Researcher: The target, a phage tail assembly protein from Megamonas, mixes charged and hydrophobic side chains across helices, strands and loops. The chemical problem is to cover the greasy ones without burying a charge unpaired. Our binder is a nanobody, and both chains are numbered sequentially, not by an antibody scheme.

Target: MKVILNKGINVNDNIVTEIDLDFDKLTGKDLIAAEKETRHLGDQTPSVLLSMTYQASIVAKIVGVPVDDILALSATDFKKLIAPTASFLLG

Starting nanobody: QVQLVESGGGLVQAGGTLKLSCAASGSDFPIYEMAWYRQAPGKQRELVASITDDDDIDYADSVKGRFTISKDNAENTLYLRMNSLKPEDTAVYYCKAIYNRGLARLAYWGQGTQVTVSS

Computed backbone of the complex, before any changes:
Amino acid sequence: MKVILNKGINVNDNIVTEIDLDFDKLTGKDLIAAEKETRHLGDQTPSVLLSMTYQASIVAKIVGVPVDDILALSATDFKKLIAPTASFLLG
Amino acid sequence: QVQLVESGGGLVQAGGTLKLSCAASGSDFPIYEMAWYRQAPGKQRELVASITDDDDIDYADSVKGRFTISKDNAENTLYLRMNSLKPEDTAVYYCKAIYNRGLARLAYWGQGTQVTVSS
């Protein structure tokens, strides 16, 4: 899933605006790890699939950055990453 | 920090040849794909040629048979040999590299090098 960000995200001191998210390489271990991180951040949503914190944790794992870097994005860029991730998780 | 540095552009007469180079540095992550794009004044940036890590090559129809893309994996350097140049090939040529970083592919761009083909 190709995503074009407006402001972009800092990855190793480069601002990256063009990202291809490969959801097909995610494993069940990745999803469970994202749930654990979500609970450590204090999100108690009964179904984590509906949690934007969980979705952000998944994006962070895919891109290889801390989840706080995803949470700090502009709202527009955040939504551009979260929308396809939510679609993958719920579809 | 990833850096892509293009070189080899310049002014050349129609029918001439140029060789562009793009040196990639600043990352230990593997490169999935490198490509040349170009942008002529008033036009959108367009793909010219691409090459993947497993040597899958693609060319724009307008350059097939005239341009050759190649790479040196040891030097992380991309090349474009441009033969039979036409005034229509006048553009800024950009290097693009796509890196595999975990479960994502991240694209990086060079600064561009000007190619001008005179009649």

Modeller: Every structure and outcome here is computed, with no laboratory measurement behind it. The starting nanobody has no reliable predicted placement on the target.

Researcher: For the first trial, would it bind better or worse after Gly102Tyr/Leu103Tyr/Ala107Val, all in its CDR3 loop?

Modeller: Far better, by prediction, so this becomes the working design. CDR3 now settles into place. Tyr102 lies against the target's Lys25 and makes a backbone hydrogen bond to it. Tyr103 packs against target Lys25, Leu26, Lys61 and Ile62, hydrogen-bonds to Asp30 and pairs backbones with Asp22. Val107 touches target Glu18 and pairs with its backbone. Aromatic rings suit the hydrocarbon stems of lysines, though no single mutation can take the credit.

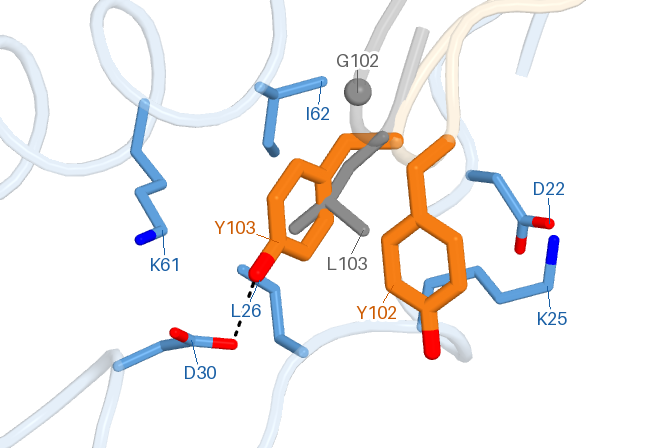
Leu103Tyr and Gly102Tyr near target Lys25, Asp30 and Ile62, with old side chains gray, new ones orange and target residues blue. Only one of the repeated predictions is pictured each time, with dashes for its possible hydrogen bonds; the text goes by what most predictions agree on, which may be fewer bonds.

Researcher: Is the Tyr103Phe variant predicted to be the better binder?

Modeller: No, it is predicted to be worse, and Tyr103 stays. Phenylalanine keeps the packing and the backbone pairing but has no hydroxyl to offer the target's Asp30. Since that group is the only difference, it probably earns its place at the polar edge of this hydrophobic patch.

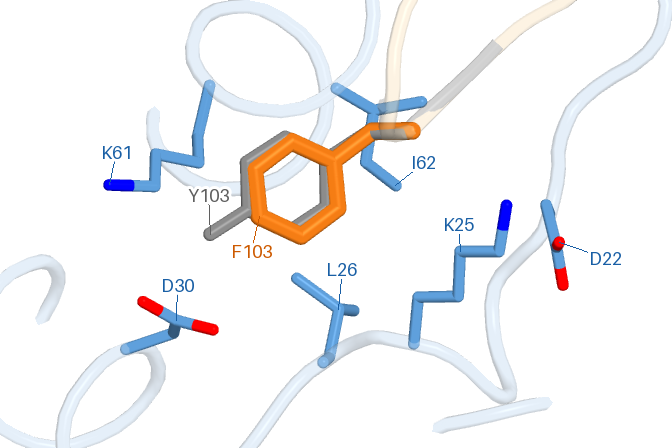
Tyr103Phe among target Lys25, Leu26, Asp30, Lys61 and Ile62.

Researcher: Would you expect Tyr102His/Tyr103Asp/Arg105Gln to help the binder engage the target?

Modeller: No, it should hinder engagement severely, and we drop it. The model finds no dependable pose. Both tyrosines leave the target's Lys25, and position 103 would bring a carboxylate close to target Leu26, Ile62 and the like-charged Asp30. That seems a poor match, although the other mutations may contribute.

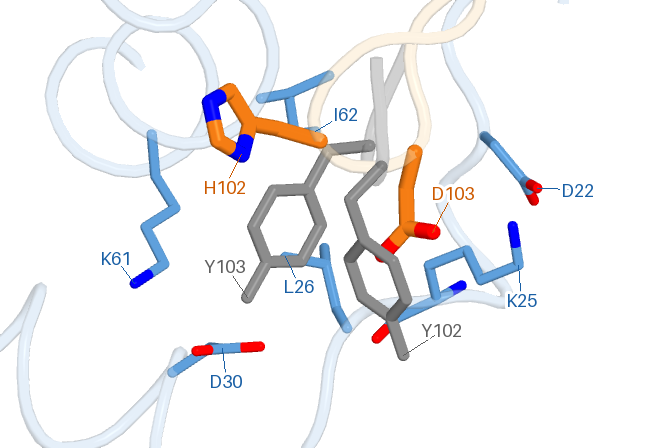
Tyr103Asp and Tyr102His laid onto the earlier design's pose, near target Lys25, Leu26, Asp30 and Ile62.

Researcher: How does binding shift, if at all, with Phe29Tyr in CDR1?

Modeller: Predicted binding shifts upward, and Tyr29 joins the working design. Neither ring touches the target consistently, so the contacts don't explain the gain. The added hydroxyl might influence how the binder's own loops sit, but that is conjecture.

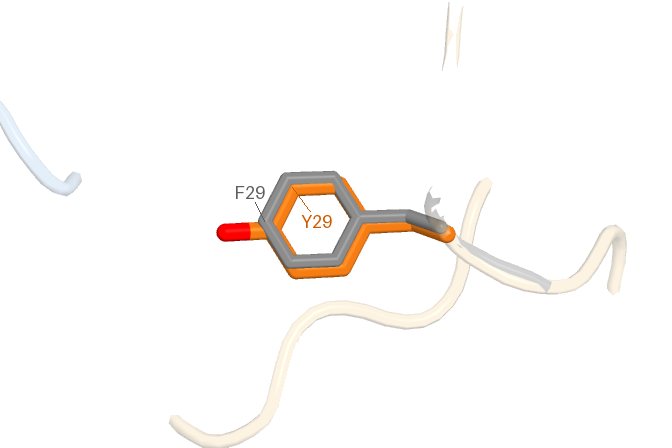
Phe29Tyr, with no target residue close enough to be drawn.

Researcher: Is the binder improved by Asn100Gly/Tyr103Leu/Leu106Ile?

Modeller: It appears not; predicted binding worsens sharply, so we leave it. The variant has no clear placement. Asn100 has no lasting target contact, but glycine could loosen the loop. Leu106 rests on the target's Val11, Val16 and Ile19, where isoleucine's earlier branch may fit differently, and the Tyr103 ring is gone too.

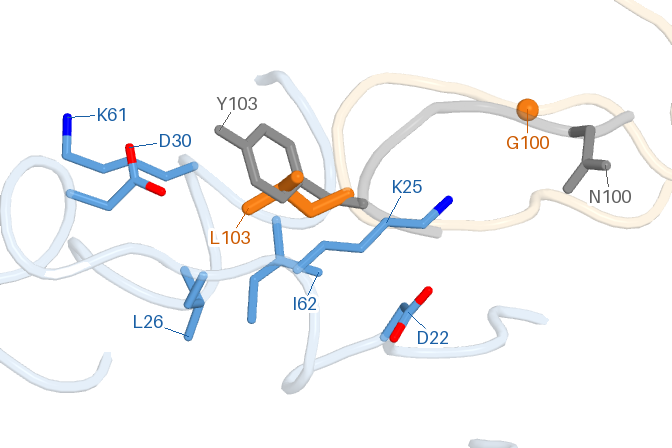
Tyr103Leu and Asn100Gly, shown with target Lys25, Leu26, Asp30 and Ile62.

Researcher: Would binding be better or worse after Arg101Gln/Arg105Tyr/Tyr108Glu?

Modeller: Much worse, the prediction says, and the working design stands. There, Arg101 hydrogen-bonds to the backbone of target Val63, Arg105 pairs backbones with target Asp20, and Tyr108 covers target Asn14 and Val16. The variant loses its defined pose. Removing two positive charges and adding a negative one plausibly sits badly with such an acidic stretch of target.

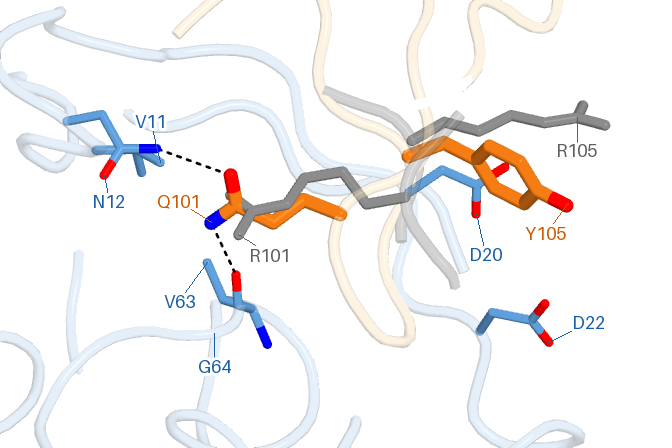
Arg101Gln and Arg105Tyr, shown with target Asp20, Asp22, Val63 and Gly64.

Researcher: Is Ile98Val predicted to give the better binder?

Modeller: No, it is predicted to be comparable, and we keep Ile98. This CDR3 position makes no persistent target contact with either residue. Valine is just one carbon smaller and similarly branched, so presumably little is disturbed.

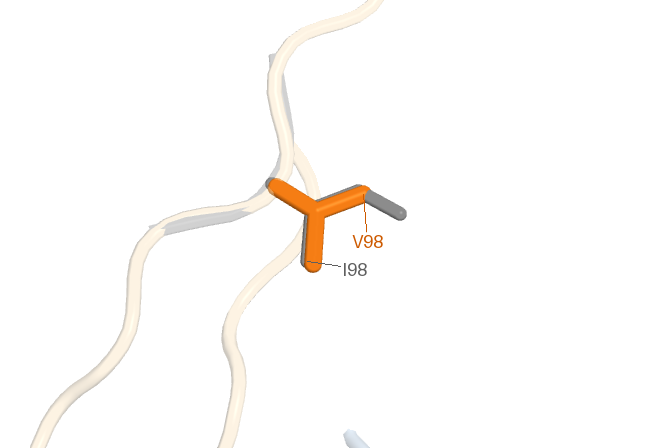
Ile98Val, with no target residue near enough to appear.

Researcher: Would you expect Tyr103Leu/Arg105Lys/Tyr108Phe to help engagement?

Modeller: No, it should hinder it greatly, so it isn't carried forward. Lys105 and Phe108 preserve their predecessors' contacts. Leu103 adds a backbone bond to target Ile62 but loses Lys61 and Asp30, and the binder's Tyr102 lets go of target Lys25. Elsewhere, binder Gln1 leaves target Asp13, while binder Val2, Tyr29 and Arg101 pick up target Asn14, Asn12 and Val11, respectively. Those gains apparently can't offset the looser hold around the target's helices.

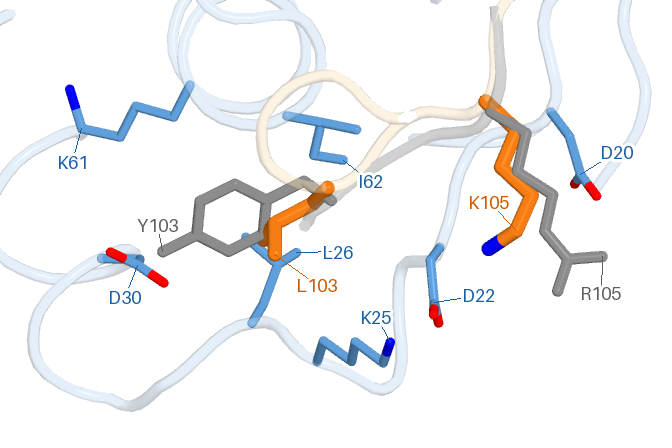
Tyr103Leu and Arg105Lys beside target Asp20, Lys25, Asp30, Lys61 and Ile62.

Researcher: Can you tell me how binding shifts with Arg101Ser/Tyr103His/Arg105Trp?

Modeller: It shifts steeply downward in the prediction, and we discard the variant. No trustworthy pose remains. Serine is probably too short to reach the target's Val63 backbone, histidine offers the Leu26 and Ile62 patch a smaller, more polar ring, and tryptophan removes a positive charge near target Asp20. Their effects can't be separated.

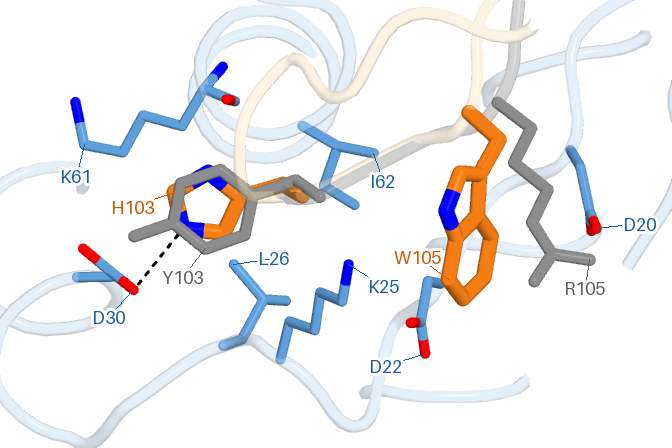
Tyr103His and Arg105Trp, shown with target Asp20, Leu26, Asp30 and Ile62.

Researcher: Is the binder improved by Arg101Lys alone?

Modeller: It appears not; modelled binding worsens greatly, so Arg101 stays. Lysine keeps the charge, still hydrogen-bonds to the target's Val63 backbone and even reaches that of Gly64, so the contacts don't account for the drop. Arginine's broad, flat guanidinium may suit this helix end better, but all we can say is that positive charge alone seems insufficient.

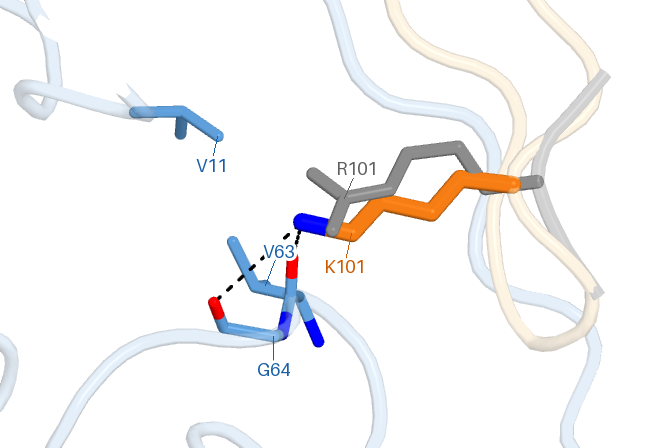
Arg101Lys near target Val11, Val63 and Gly64.

Researcher: Would it bind better or worse after Arg101Asp/Tyr103Arg/Leu106His?

Modeller: Far worse, apparently, with no convincing predicted pose, so we move on without it. Aspartate cannot donate a side-chain hydrogen bond to the target's Val63 backbone. Arg103 would sit between target Lys25 and Lys61, and His106 would put a polar ring on target Val11, Val16 and Ile19. Any of these could be costly.

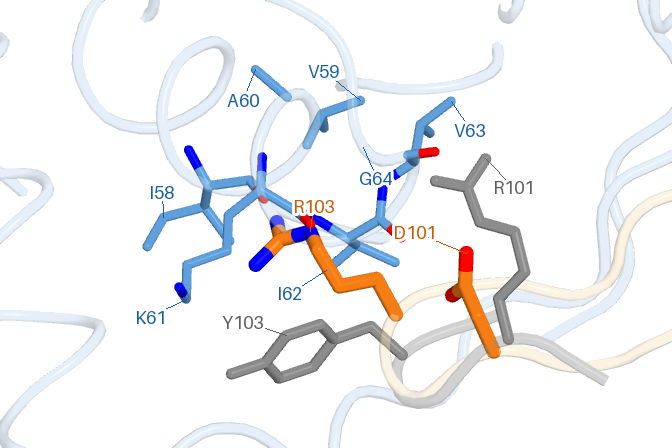
Tyr103Arg and Arg101Asp laid onto the earlier design's pose, near target Lys61, Ile62, Val63 and Gly64.

Researcher: Is the Arg101Gly/Tyr103Arg/Tyr108Phe variant predicted to bind better?

Modeller: No, it is predicted to be much worse and is set aside. The model cannot place it with confidence. Phe108 retains a ring for the target's Asn14 and Val16, so I suspect the other mutations more. Glycine removes the side chain that reaches target Val63, and arginine brings charge where Tyr103 supplies aromatic packing.

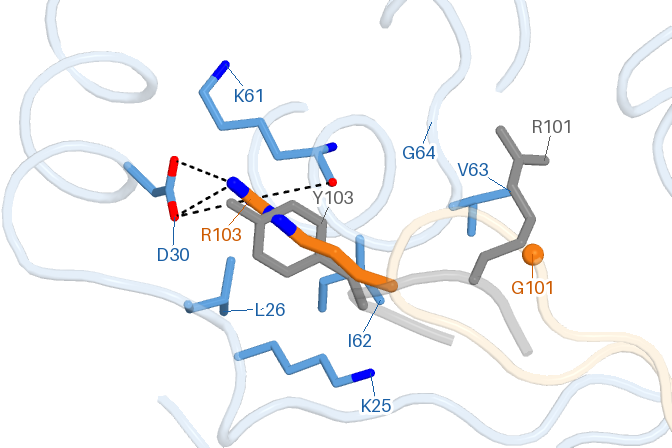
Tyr103Arg and Arg101Gly, shown with target Lys25, Asp30, Lys61 and Val63.

Researcher: Would you expect Tyr102Arg/Tyr103Leu/Arg105His to help the binder engage?

Modeller: No, it should be a major hindrance, and the working design is unchanged. Arg102 forms a salt bridge with the target's Asp30 but gives up the tyrosine's contacts with Lys25. Leu103 keeps the packing without the hydrogen bond to Asp30, and His105 still pairs backbones with target Asp20. A new salt bridge, it seems, need not repay what is surrendered alongside it.

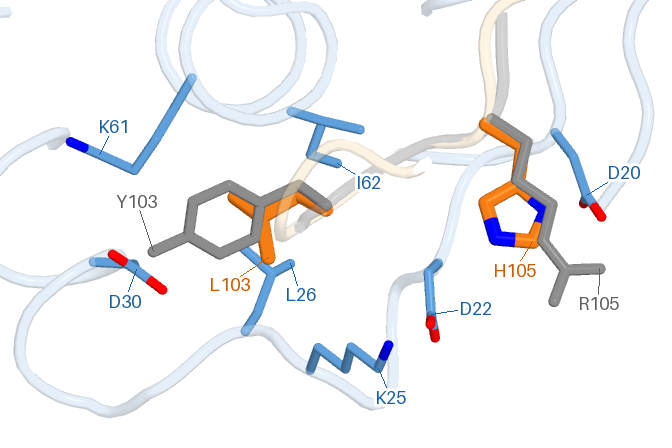
Tyr103Leu and Arg105His beside target Asp20, Asp22, Lys25 and Asp30.

Researcher: Which way does binding shift, if at all, with Arg101Met/Tyr103Trp/Leu106Ile?

Modeller: Far downward, as modelled, so we pass over it. The pose becomes uncertain. Methionine has length but no side-chain donor for the target's Val63. Tryptophan is aromatic but may be too wide for the space Tyr103 fills, and isoleucine reshapes the contact with target Val11, Val16 and Ile19. Being hydrophobic is apparently not enough.

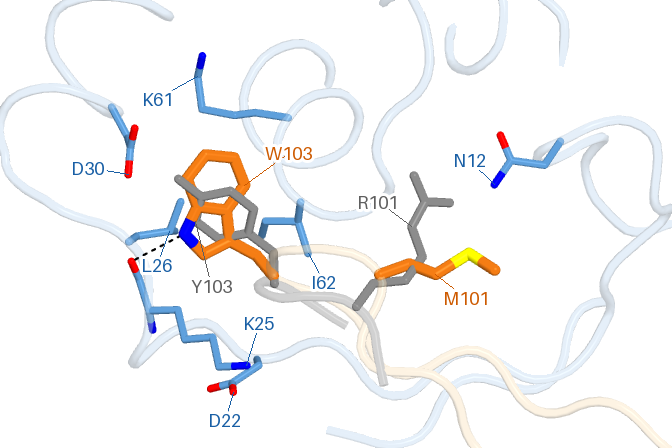
Tyr103Trp and Arg101Met, shown with target Asn12, Lys25, Leu26 and Ile62.

Researcher: Is the binder improved by Arg101Tyr/Ala104Leu/Leu106Val?

Modeller: It appears not; predicted binding falls a long way, and we keep the working design. Tyr101 leans on target Val11 instead of bonding to Val63. Where Ala104 touches target Ile62, the larger leucine meets Ile19, Leu21 and Val63. The shorter Val106 holds target Val16 and Ile19 but loses Val11. Extra packing at 104 doesn't rescue the set, and losing Arg101 might itself explain the fall.

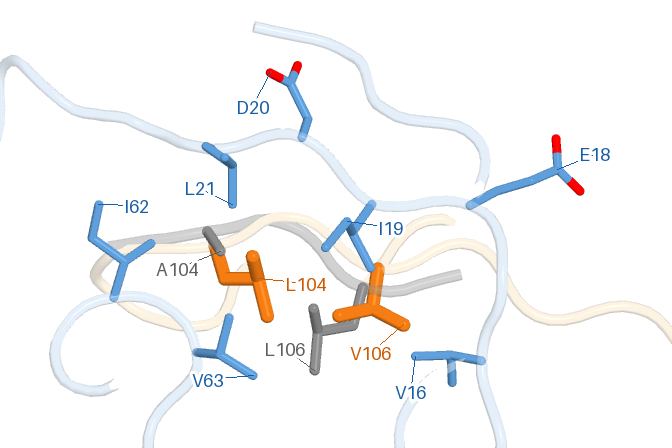
Ala104Leu and Leu106Val among target Val16, Ile19, Leu21, Ile62 and Val63.

Researcher: Would binding be better or worse after Arg101His/Tyr103Val/Leu106Tyr?

Modeller: Much worse, by prediction, so it isn't adopted. No settled pose emerges. Histidine lacks arginine's reach toward the target's Val63, valine probably underfills the space between target Leu26 and Ile62, and tyrosine may crowd the patch that Leu106 covers.

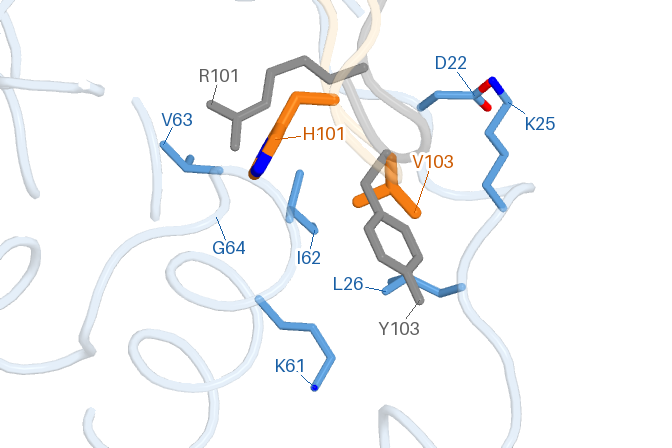
Tyr103Val and Arg101His, shown with target Leu26, Lys61, Ile62 and Val63.

Researcher: Is Tyr102Gly/Tyr103Ile/Val107Ala predicted to make the better binder?

Modeller: No, it is predicted to be far worse, and we decline it. This nearly restores the starting CDR3, and the pose is again undefined. Both rings around the target's Lys25 disappear, glycine adds flexibility, and alanine presents less surface to target Glu18. The rings seem the likelier loss, though this trial can't establish that.

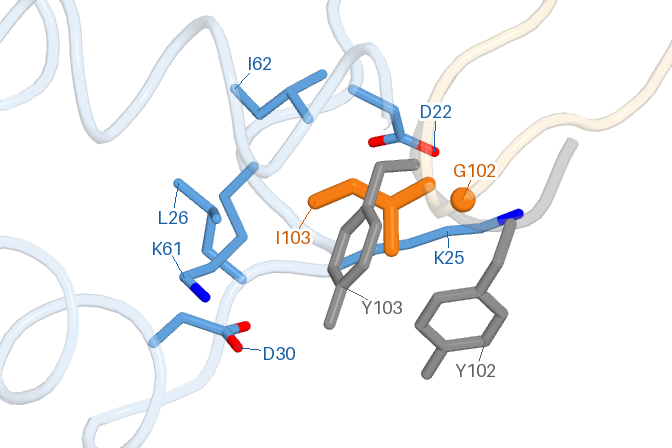
Tyr103Ile and Tyr102Gly, shown with target Lys25, Leu26, Asp30 and Ile62.

Researcher: Would you expect Asp55Glu/Arg105Lys/Val107Ala to help engagement?

Modeller: Yes, it should help, and this becomes the working design. Position 55, in CDR2, has no stable target contact before or after. Lys105 retains the backbone pairing with target Asp20, and Ala107 still pairs with and touches Glu18. The binder's Lys96 gains a salt bridge to that same glutamate. Perhaps the smaller alanine makes room for it, but no mutation is isolated here.

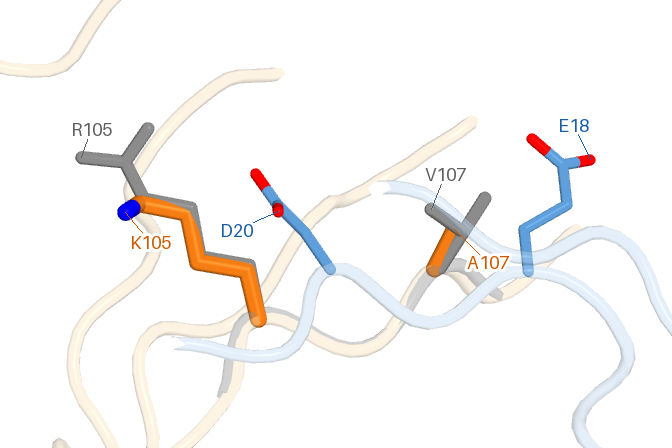
Arg105Lys and Val107Ala beside target Glu18 and Asp20.

Researcher: Which design comes out best overall?

Modeller: That last one, predicted to bind far better than the start and with a confidently modelled interface. It carries Phe29Tyr/Asp55Glu/Gly102Tyr/Leu103Tyr/Arg105Lys, with position 107 back to alanine.

Final nanobody: QVQLVESGGGLVQAGGTLKLSCAASGSDYPIYEMAWYRQAPGKQRELVASITDDEDIDYADSVKGRFTISKDNAENTLYLRMNSLKPEDTAVYYCKAIYNRYYAKLAYWGQGTQVTVSS

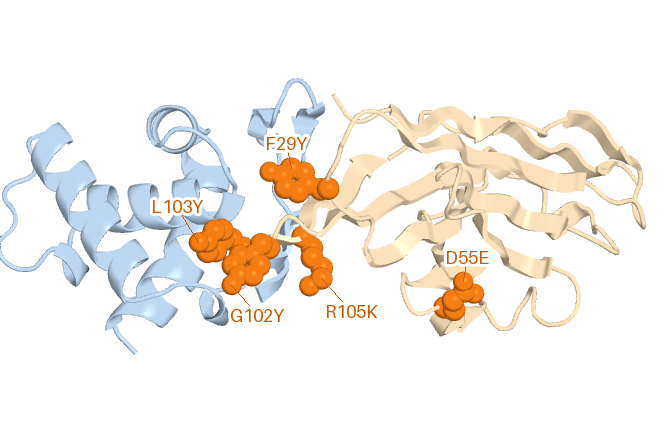
The whole final complex, with the target pale blue, the binder pale orange and side chains that differ from the start as orange spheres.

Researcher: So what does this target want from a binder?

Modeller: The predictions favor a CDR3 that lies alongside the target like an extra strand, with binder positions 107, 105 and 103 pairing backbones with target Glu18, Asp20 and Asp22. Position 105 accepts arginine or lysine, and 107 valine or alanine. The binder's Lys96 and Trp109 give Glu18 polar partners, while its Gln1 and Val2 meet target Asp13 and Asn14.

For packing, they favor tyrosines at 102 and 103 against target Lys25, with Tyr103 also covering Leu26, Lys61 and Ile62. The binder's Ala104 touches target Ile62, Leu106 covers target Val11, Val16 and Ile19, and Tyr108 lies on target Asn14 and Val16.

Single mutations support Tyr29, Arg101 and Tyr103, although the final model shows no steady target contact for the first two and no longer shows Tyr103's bond to Asp30. The predictions argue against replacing Arg101 or Tyr103, even conservatively, and, less certainly because those mutations come in groups, against changing Tyr102 or Leu106.